Antibody substitutions against a four helix bundle protein from Flammeovirga

The binder, an antibody Fv, covers a mostly helical surface on a four helix bundle protein from Flammeovirga. That surface runs from an acidic stretch, past a histidine and an asparagine, to an aromatic patch bordered by lysines.

Target: MEEVVETFWKNELKKDFPEHEKTLNHLFETLDHILDLARDYYLCKHQIRILERREKEELCNQYQETLDELHNELSYFIKKYSNQINYKSK

Starting design: VH: EVKLVESGGGLVQPGGSLRLSCATSGFTFSDYSMAWVRQPPGKALEWLAFIGSKNLLGTTDYSASVKGRFTISRDNSQSILYLQMNTLRAEDSATYYCARVVISGFALDYWGQGTLVTVSA VL: QVLMTQTPLSLPVSLGDQASISCRSSQSLLNALGINLLEWYLQKPGQSPKLLIYKASNRYSGVPDRFSGSGSGTDFTLKISRVEAEDLGVYYCFQGFYLPGTFGGGTKLEIK

Co-folded model of the target and the binder:
């Protein structure tokens, strides 16, 4: 049950970071915080879709700002550890 | 009201060390990333160092010009940002600013007044 | 490291003139969500820098509407429609999308 949900969050995140799958797979195994960010990112996207269908434009915009912040946090970790992985590989 | 106040600048000899502090108030310090930026007299701004918020796990990043010599750190319980500067050189003479980082773009939305560091023999 | 190139280095104007400042980055600052992560700062004489524009085109709180930012990817422009005395100082573009963050070299807006 828990692992199925976690796999879903991981896969949804990889759709938005398609060229970083290798780095993300490494991060999911080494940094529990990345899974927390993936969960929050997915839940935020899900809420945006609901609010769009219900035409709650102002609240939807607030969730979009949260999504931007989560995206930047994820991008920060991906860039930081992508360099680290490349360094170790060489 | 958000406030950032740098202190600890002064005159120091080459090869010496200095510790700068940035006292913060008016916001939940641990929720924000922080940065140090310097400006030599009459010259452009230079980004130096970054320390992540709680959400970024307090990770650090440095410019190549100071990596290995300067250390950024934070005390979340006291809401104070630090910059430890070792092996100082004449080219490190500048006004040093602390700044608050907004994660939505890594913009520097609040700056302190700056503290002057002069490295001279 | 992302290189930020500002032009011109000095921009002499008369009050009431339009001013235009260019910033070019060595890498695209457009993120996967379609947001350009480019900022403009103004440093007035004797003062600390202040945030003016974020995400390439959004005015920060309290910034007059005579300031406008535009551009995308690698090329960005700051325009001042009618320069006032309070607008004088040094303008910097900045990117923090790729750490280490980098500033442009600055553009000094000054009276002819």
């Amino acid at each position: 049950m828990e692992e199925v949900v976690e796999t879903f969050w991981k896969n949804e995140l990889k759709k938005d970071f398609p060229e970083h799958e290798k780095t993300l797979n490494h991060l999911f195994e080494t940094l529990d915080h990345i899974l927390d960010l993936a969960r929050d990112y997915y839940l935020c996207k899900h809420q945006i879709r609901i609010l769009e269908r219900r035409e709650k434009e102002e609240l939807c915009n607030q969730y979009q700002e949260t999504l931007d912040e989560l995206h930047n946090e994820l991008s920060y970790f991906i860039k930081k550890y992508s360099n680290q992985i490349n360094y170790k590989s060489k | 009201e958000v406030k950032l106040v740098e202190s600890g600048g002064g005159l120091v000899q080459p090869g010496g060390s200095l510790r700068l502090s940035c006292a913060t108030s008016g916001f939940t310090f641990s929720d924000y990333s922080m940065a140090w930026v310097r400006q030599p007299p009459g010259k452009a701004l230079e980004w130096l160092a970054f320390i992540g918020s709680k959400n970024l796990l307090g990770t650090t990043d440095y410019s190549a010009s100071v990596k290995g010599r300067f250390t950024i750190s934070r005390d979340n319980s006291q809401s104070i940002l630090y910059l430890q500067m070792n092996t100082l050189r004449a080219e490190d003479s500048a006004t040093y600013y602390c700044a608050r980082v907004v994660i939505s773009g890594f913009a520097l939305d609040y700056w302190g007044q700056g503290t002057l560091v002069t490295v001279s023999a | 490291q992302v290189l930020m190139t500002q032009t011109p280095l000095s921009l002499p104007v008369s009050l009431g003139d339009q001013a235009s400042i260019s910033c070019r980055s060595s890498q695209s600052l457009l993120n996967a969500l379609g947001i350009n992560l480019l900022e403009w700062y103004l440093q007035k004489p004797g003062q600390s820098p202040k945030l003016l524009i974020y995400k390439a085109s959004n005015r920060y709180s309290g910034v007059p509407d005579r300031f406008s930012g535009s551009g995308s990817g690698t090329d960005f422009t700051l325009k001042i429609s009618r320069v006032e005395a309070e607008d004088l100082g040094v303008y910097y573009c900045f990117q923090g999308f790729y750490l280490p963050g980098t500033f442009g070299g600055g553009t000094k807006l000054e009276i002819k």

All structures and binding outcomes here are computed predictions, not measurements. Binder residues are marked HC (heavy chain) or LC (light chain), unmarked residues are the target's, and numbering is sequential along each chain. Each variant is built on and compared with the baseline, the best design so far.

1. What do HC L56A and LC F97D do to the strength of the complex? They are predicted to weaken it greatly. HC L56, in CDR-H2, rests against E73, Y76 and F77, and LC F97, in CDR-L3, lies along K79. Alanine and aspartate both offer less nonpolar surface, a plausible cause, but the variant cannot be placed reliably on the target and neither substitution can be singled out. The starting design remains the baseline.

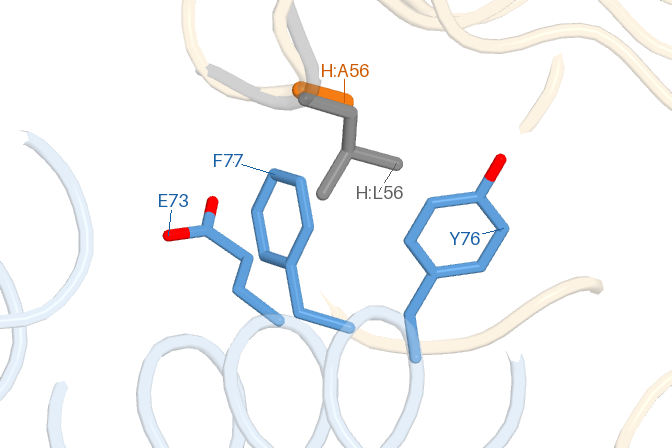
HC L56A is laid onto the baseline's pose beside E73, Y76 and F77, with the old side chain gray, the new one orange and target residues blue. Only one of the repeated predictions is pictured each time, with dashes for its possible hydrogen bonds; the text counts only contacts that most of the models share.

2. What's LC A32G likely to do to binding? The prediction is that it enhances it. This CDR-L1 position only grazes H71, whether as alanine or glycine. Next door, however, LC N31 gains a hydrogen bond to N72, while HC F106 loses contact with Y76. Glycine's flexible backbone may let the loop settle more favorably. LC A32G joins the baseline.

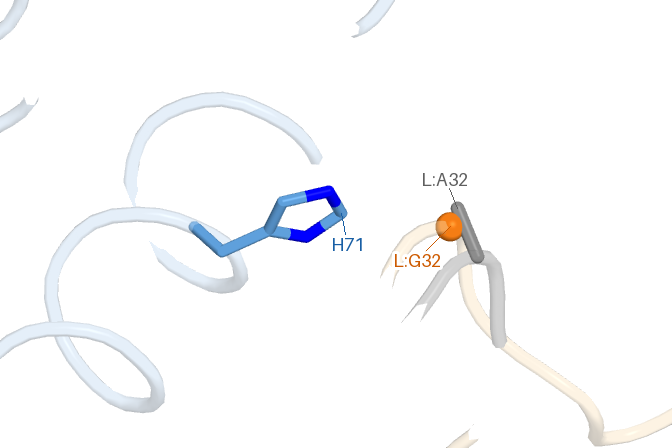
LC A32G is shown beside the target's H71.

3. Quick check on HC N55R with LC G32H: gain, loss, or wash? A predicted wash. In CDR-H2, the arginine keeps the backbone hydrogen bond to H33 and adds a salt bridge with E73, while the histidine merely brushes D16, P18, E19 and H71. HC F106 returns to Y76, but HC I103 and LC N31 lose their hydrogen bonds to N72. Gains and losses may cancel, and neither substitution is kept.

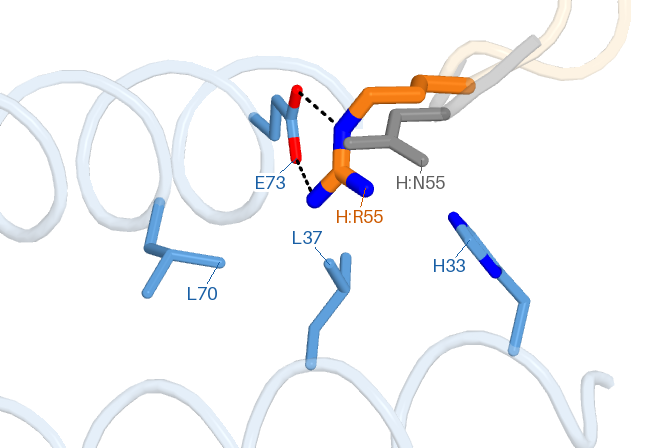
HC N55R appears with H33, L37, L70 and E73.

4. Could HC L56Y and LC K55Y cost the binder some of its grip? Yes, the modelled grip loosens sharply. HC Y56 still meets E73 and Y76 but misses F77. LC K55 forms salt bridges with E65 and D68, whereas the uncharged tyrosine only skims D68 and N72. HC L57 also leaves L31, and HC I103 and HC S104 lose their backbone hydrogen bonds to N72, though HC F106 regains Y76. Lost charge pairing and a poorer fit could both contribute. The baseline stands.

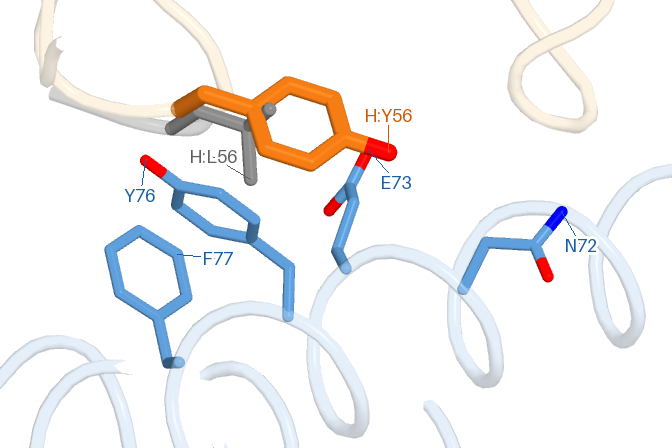
HC L56Y is drawn with N72, E73, Y76 and F77.

5. Would LC N31R disrupt binding to the target? Yes, predicted binding is severely disrupted. In the baseline, this CDR-L1 asparagine hydrogen-bonds to N72. A long, charged arginine may not fit where a short amide does, although there is no dependable bound structure to confirm that. The asparagine stays.

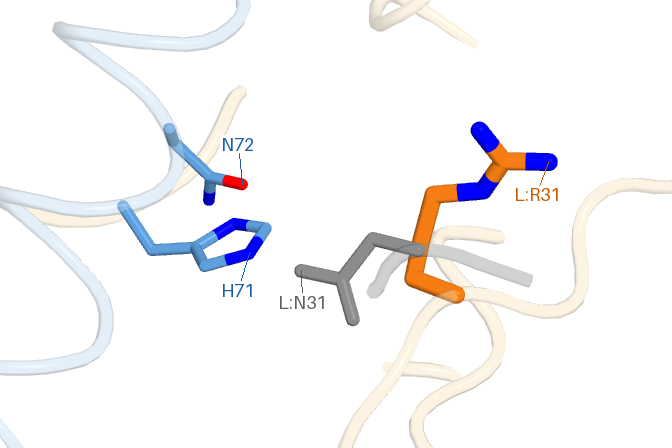
LC N31R is overlaid on the baseline's pose near H71 and N72.

6. What does HC S104A do to the strength of the complex? It weakens the modelled complex. This CDR-H3 serine hydrogen-bonds to E65 and nestles against D68 and E69, but alanine retains only its backbone hydrogen bond to N72. The links from LC N31 to N72 and LC K55 to E65 also go, while HC F106 regains Y76. The small hydroxyl seems well suited to this acidic stretch, and serine is retained.

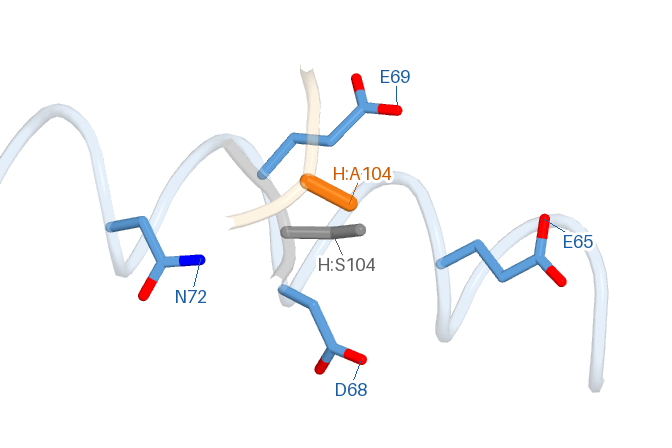
HC S104A is shown among E65, D68, E69 and N72.

7. What are LC I35N and LC L99M likely to do to binding? They are expected to enhance it. In CDR-L1, LC I35 presses a nonpolar side chain against the charged D68, whereas asparagine offers it a hydrogen bond. In CDR-L3, methionine leans on Y76 as leucine does. The polar match is the more visible explanation, but the two effects cannot be separated. Both substitutions enter the baseline.

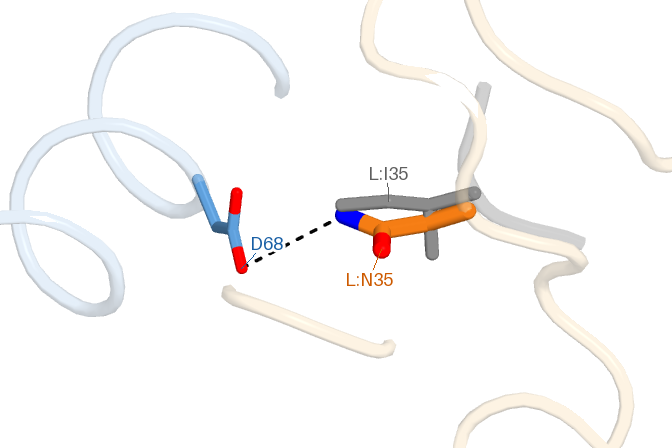
LC I35N appears beside the target's D68.

8. Is HC F106S a gain, a loss, or a wash? A computed loss. In the current baseline this CDR-H3 ring sits against N72, and serine finds no lasting target contact. Hydrogen bonds from the HC S104 backbone and LC N31 to N72 vanish, as does that from LC N35 to D68. New ones, from HC N55 to E73 and the HC G105 backbone to N72, apparently fail to compensate. The ring may brace its neighbors, and it stays.

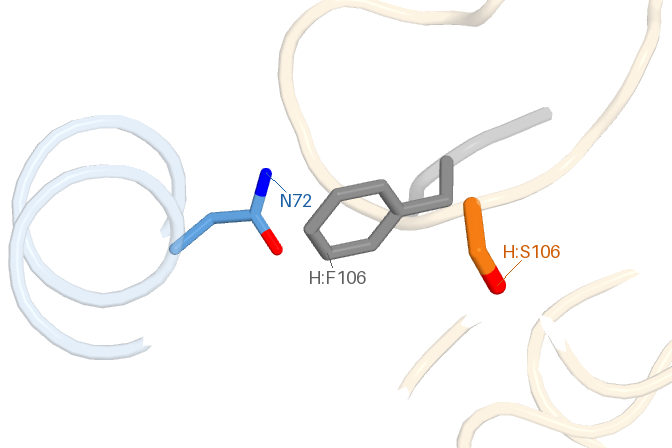
HC F106S is drawn next to the target's N72.

9. Could HC S104A with LC L33V cost the binder some grip? Yes, the predicted grip loosens. Alanine gives up the hydrogen bonds to E65 and N72. In CDR-L1, LC L33 covers L67, D68 and H71, and the shorter valine no longer reaches L67. Since HC S104A alone is unfavorable in variant 6, valine's share is uncertain. Neither is carried forward.

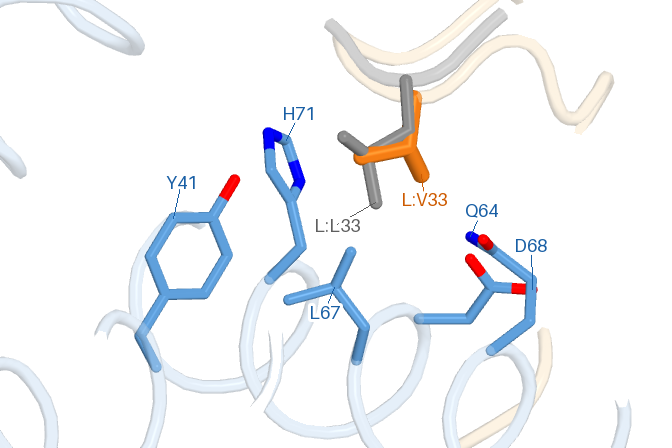
LC L33V is shown with Y41, Q64, L67, D68 and H71.

10. Would HC F50M and LC L33S disrupt binding? Yes, modelled binding suffers. Methionine preserves the CDR-H2 phenylalanine's contact with Y76, but serine holds only H71, releasing L67 and D68. Elsewhere, HC F106 parts from N72, LC F97 from S75 and LC M99 from Y76. Reduced nonpolar bulk at either position may slacken the wider fit. The baseline is unchanged.

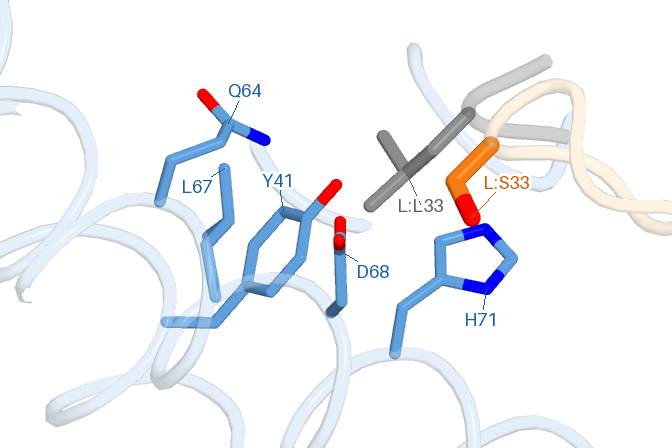
LC L33S appears with Y41, Q64, L67, D68 and H71.

11. What does LC Y98F do to the strength of the complex? Nothing notable is predicted. Either ring at this CDR-L3 position lies against K79, which suggests that the tyrosine hydroxyl adds little. The baseline keeps tyrosine.

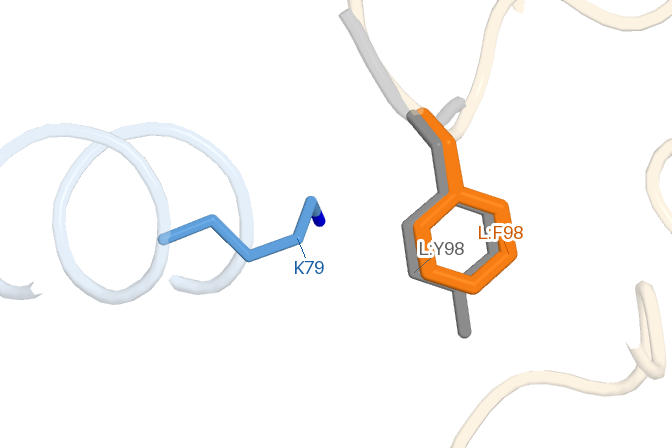
LC Y98F is drawn beside the target's K79.

12. What are HC N55Q and HC T59Q likely to do to binding? Very little, by prediction. Both sit in CDR-H2. HC Q55 keeps the backbone hydrogen bond to H33, which needs no particular side chain, and adds contact with E73. HC Q59 loses threonine's hydrogen bond to Y76 but stays against Y76 and K80. That bond may be dispensable, or its loss may be offset. Neither glutamine is adopted.

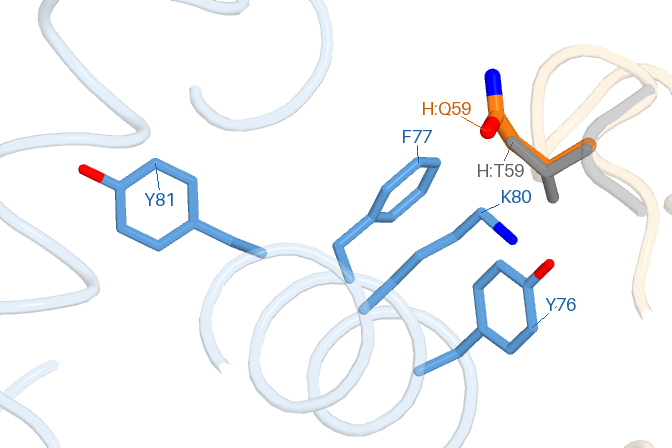
HC T59Q is shown with Y76, F77, K80 and Y81.

13. Quick check on LC Y98D: gain, loss, or wash? A computed wash. Aspartate scarcely reaches K79, where tyrosine rests, and forms no salt bridge despite its opposite charge. Together with variant 11, this suggests that the position contributes little. Tyrosine again remains.

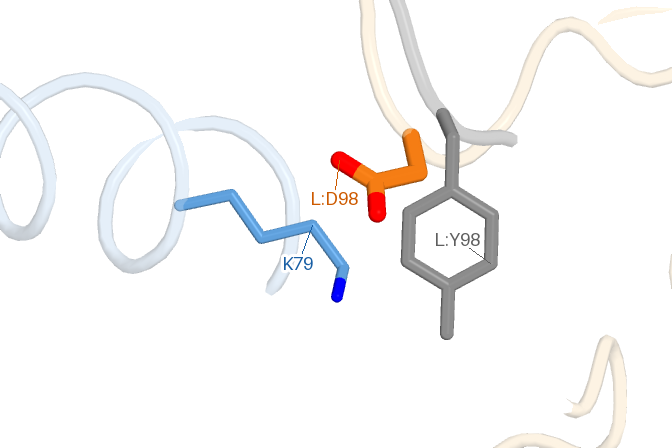
LC Y98D appears next to the target's K79.

14. Could LC L33F and LC L37G cost the binder some of its grip? Yes, it is expected to loosen. Phenylalanine keeps leucine's contacts and also reaches Y41. LC L37, also in CDR-L1, only brushes N72, and glycine loses even that. HC I103 gains contact with N72, but HC F106 leaves it, and HC S104 and LC N31 lose their hydrogen bonds to it. LC L37 may support these loops, or the larger ring may displace them. Both leucines stay.

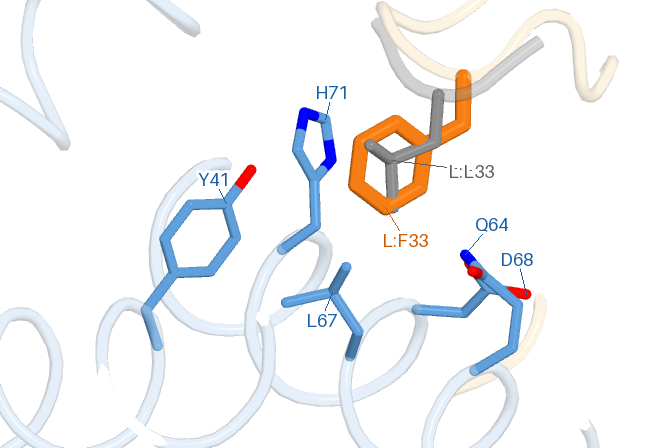
LC L33F is drawn with Y41, Q64, L67, D68 and H71.

15. Would HC T59E and HC G105S disrupt binding? No, they enhance predicted binding. Glutamate stays against Y76 and K80, trading threonine's hydrogen bond to Y76 for a salt bridge with K80. In CDR-H3, HC S105 grazes N72 as glycine does, while HC S104 gains contact with D68. The contrast with neutral glutamine in variant 12 hints that the charge helps, though neither substitution is tested alone. Both join the baseline.

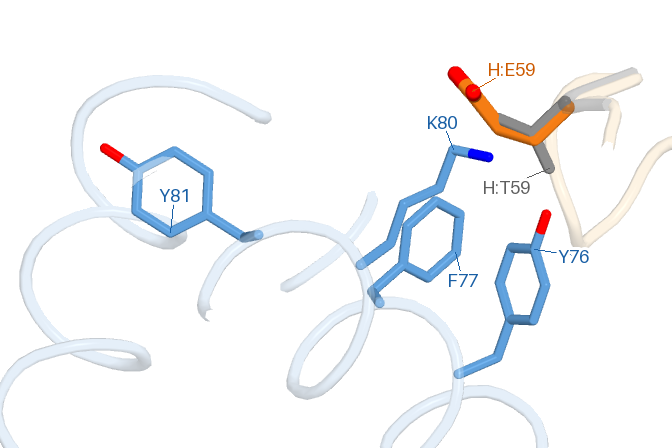
HC T59E is shown with Y76, F77, K80 and Y81.

16. What do HC S53D and LC L33Y do to the strength of the complex? Its computed strength falls steeply. HC S53, in CDR-H2, lightly touches E73, which could repel an aspartate. Tyrosine may be too bulky or polar for leucine's place against L67, D68 and H71. With no trustworthy pose for the variant, both ideas remain conjecture. Neither substitution is kept.

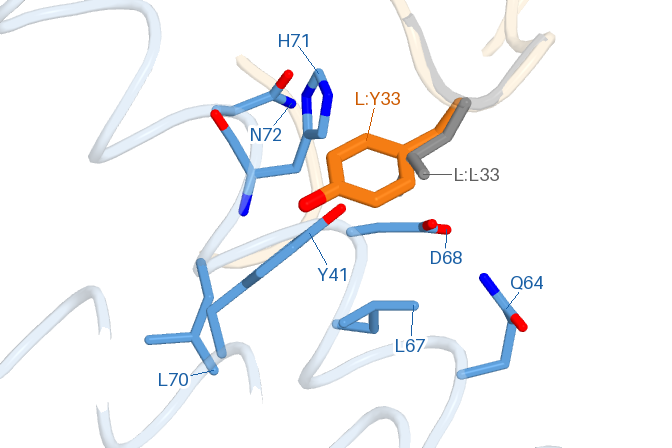
LC L33Y is laid onto the baseline's pose among residues including Y41, L67, D68 and H71.

The best design overall is variant 15, which carries LC A32G, LC I35N, LC L99M, HC T59E and HC G105S. It is predicted to bind far better than the starting design, with a confidently modelled interface.

Final design: VH: EVKLVESGGGLVQPGGSLRLSCATSGFTFSDYSMAWVRQPPGKALEWLAFIGSKNLLGETDYSASVKGRFTISRDNSQSILYLQMNTLRAEDSATYYCARVVISSFALDYWGQGTLVTVSA VL: QVLMTQTPLSLPVSLGDQASISCRSSQSLLNGLGNNLLEWYLQKPGQSPKLLIYKASNRYSGVPDRFSGSGSGTDFTLKISRVEAEDLGVYYCFQGFYMPGTFGGGTKLEIK

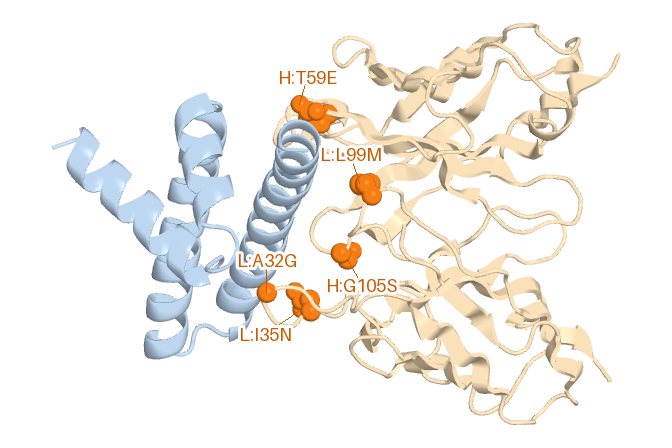
The whole final complex shows the target in pale blue, the binder in pale orange and side chains that differ from the start as orange spheres.

What does this target want from a binder? Along the acidic stretch, the predictions favor hydrogen bond donors and positive charge: HC S104 at E65, LC N35 at D68 and LC K55 pairing with both. Around N72 they favor the short amide of LC N31 with glycine beside it, the ring of HC F106 and backbone hydrogen bonds from CDR-H3.

At the aromatic patch, the favored design sets nonpolar HC F50, HC L56, HC L57 and LC M99 against Y76 or F77, while acidic HC E59 and HC D61 pair with nearby K80. Leucine remains the preferred choice at LC position 33, against L67 and H71, although its replacements all come with a second substitution. LC position 98 tolerates either a ring or aspartate.

The predictions argue against removing the HC S104 hydroxyl or the HC F106 ring, and strongly against arginine at LC position 31. Less certainly, because the evidence comes from paired substitutions, they discourage trimming nonpolar contacts, replacing HC L56, neutralizing LC K55 or placing an acid beside E73.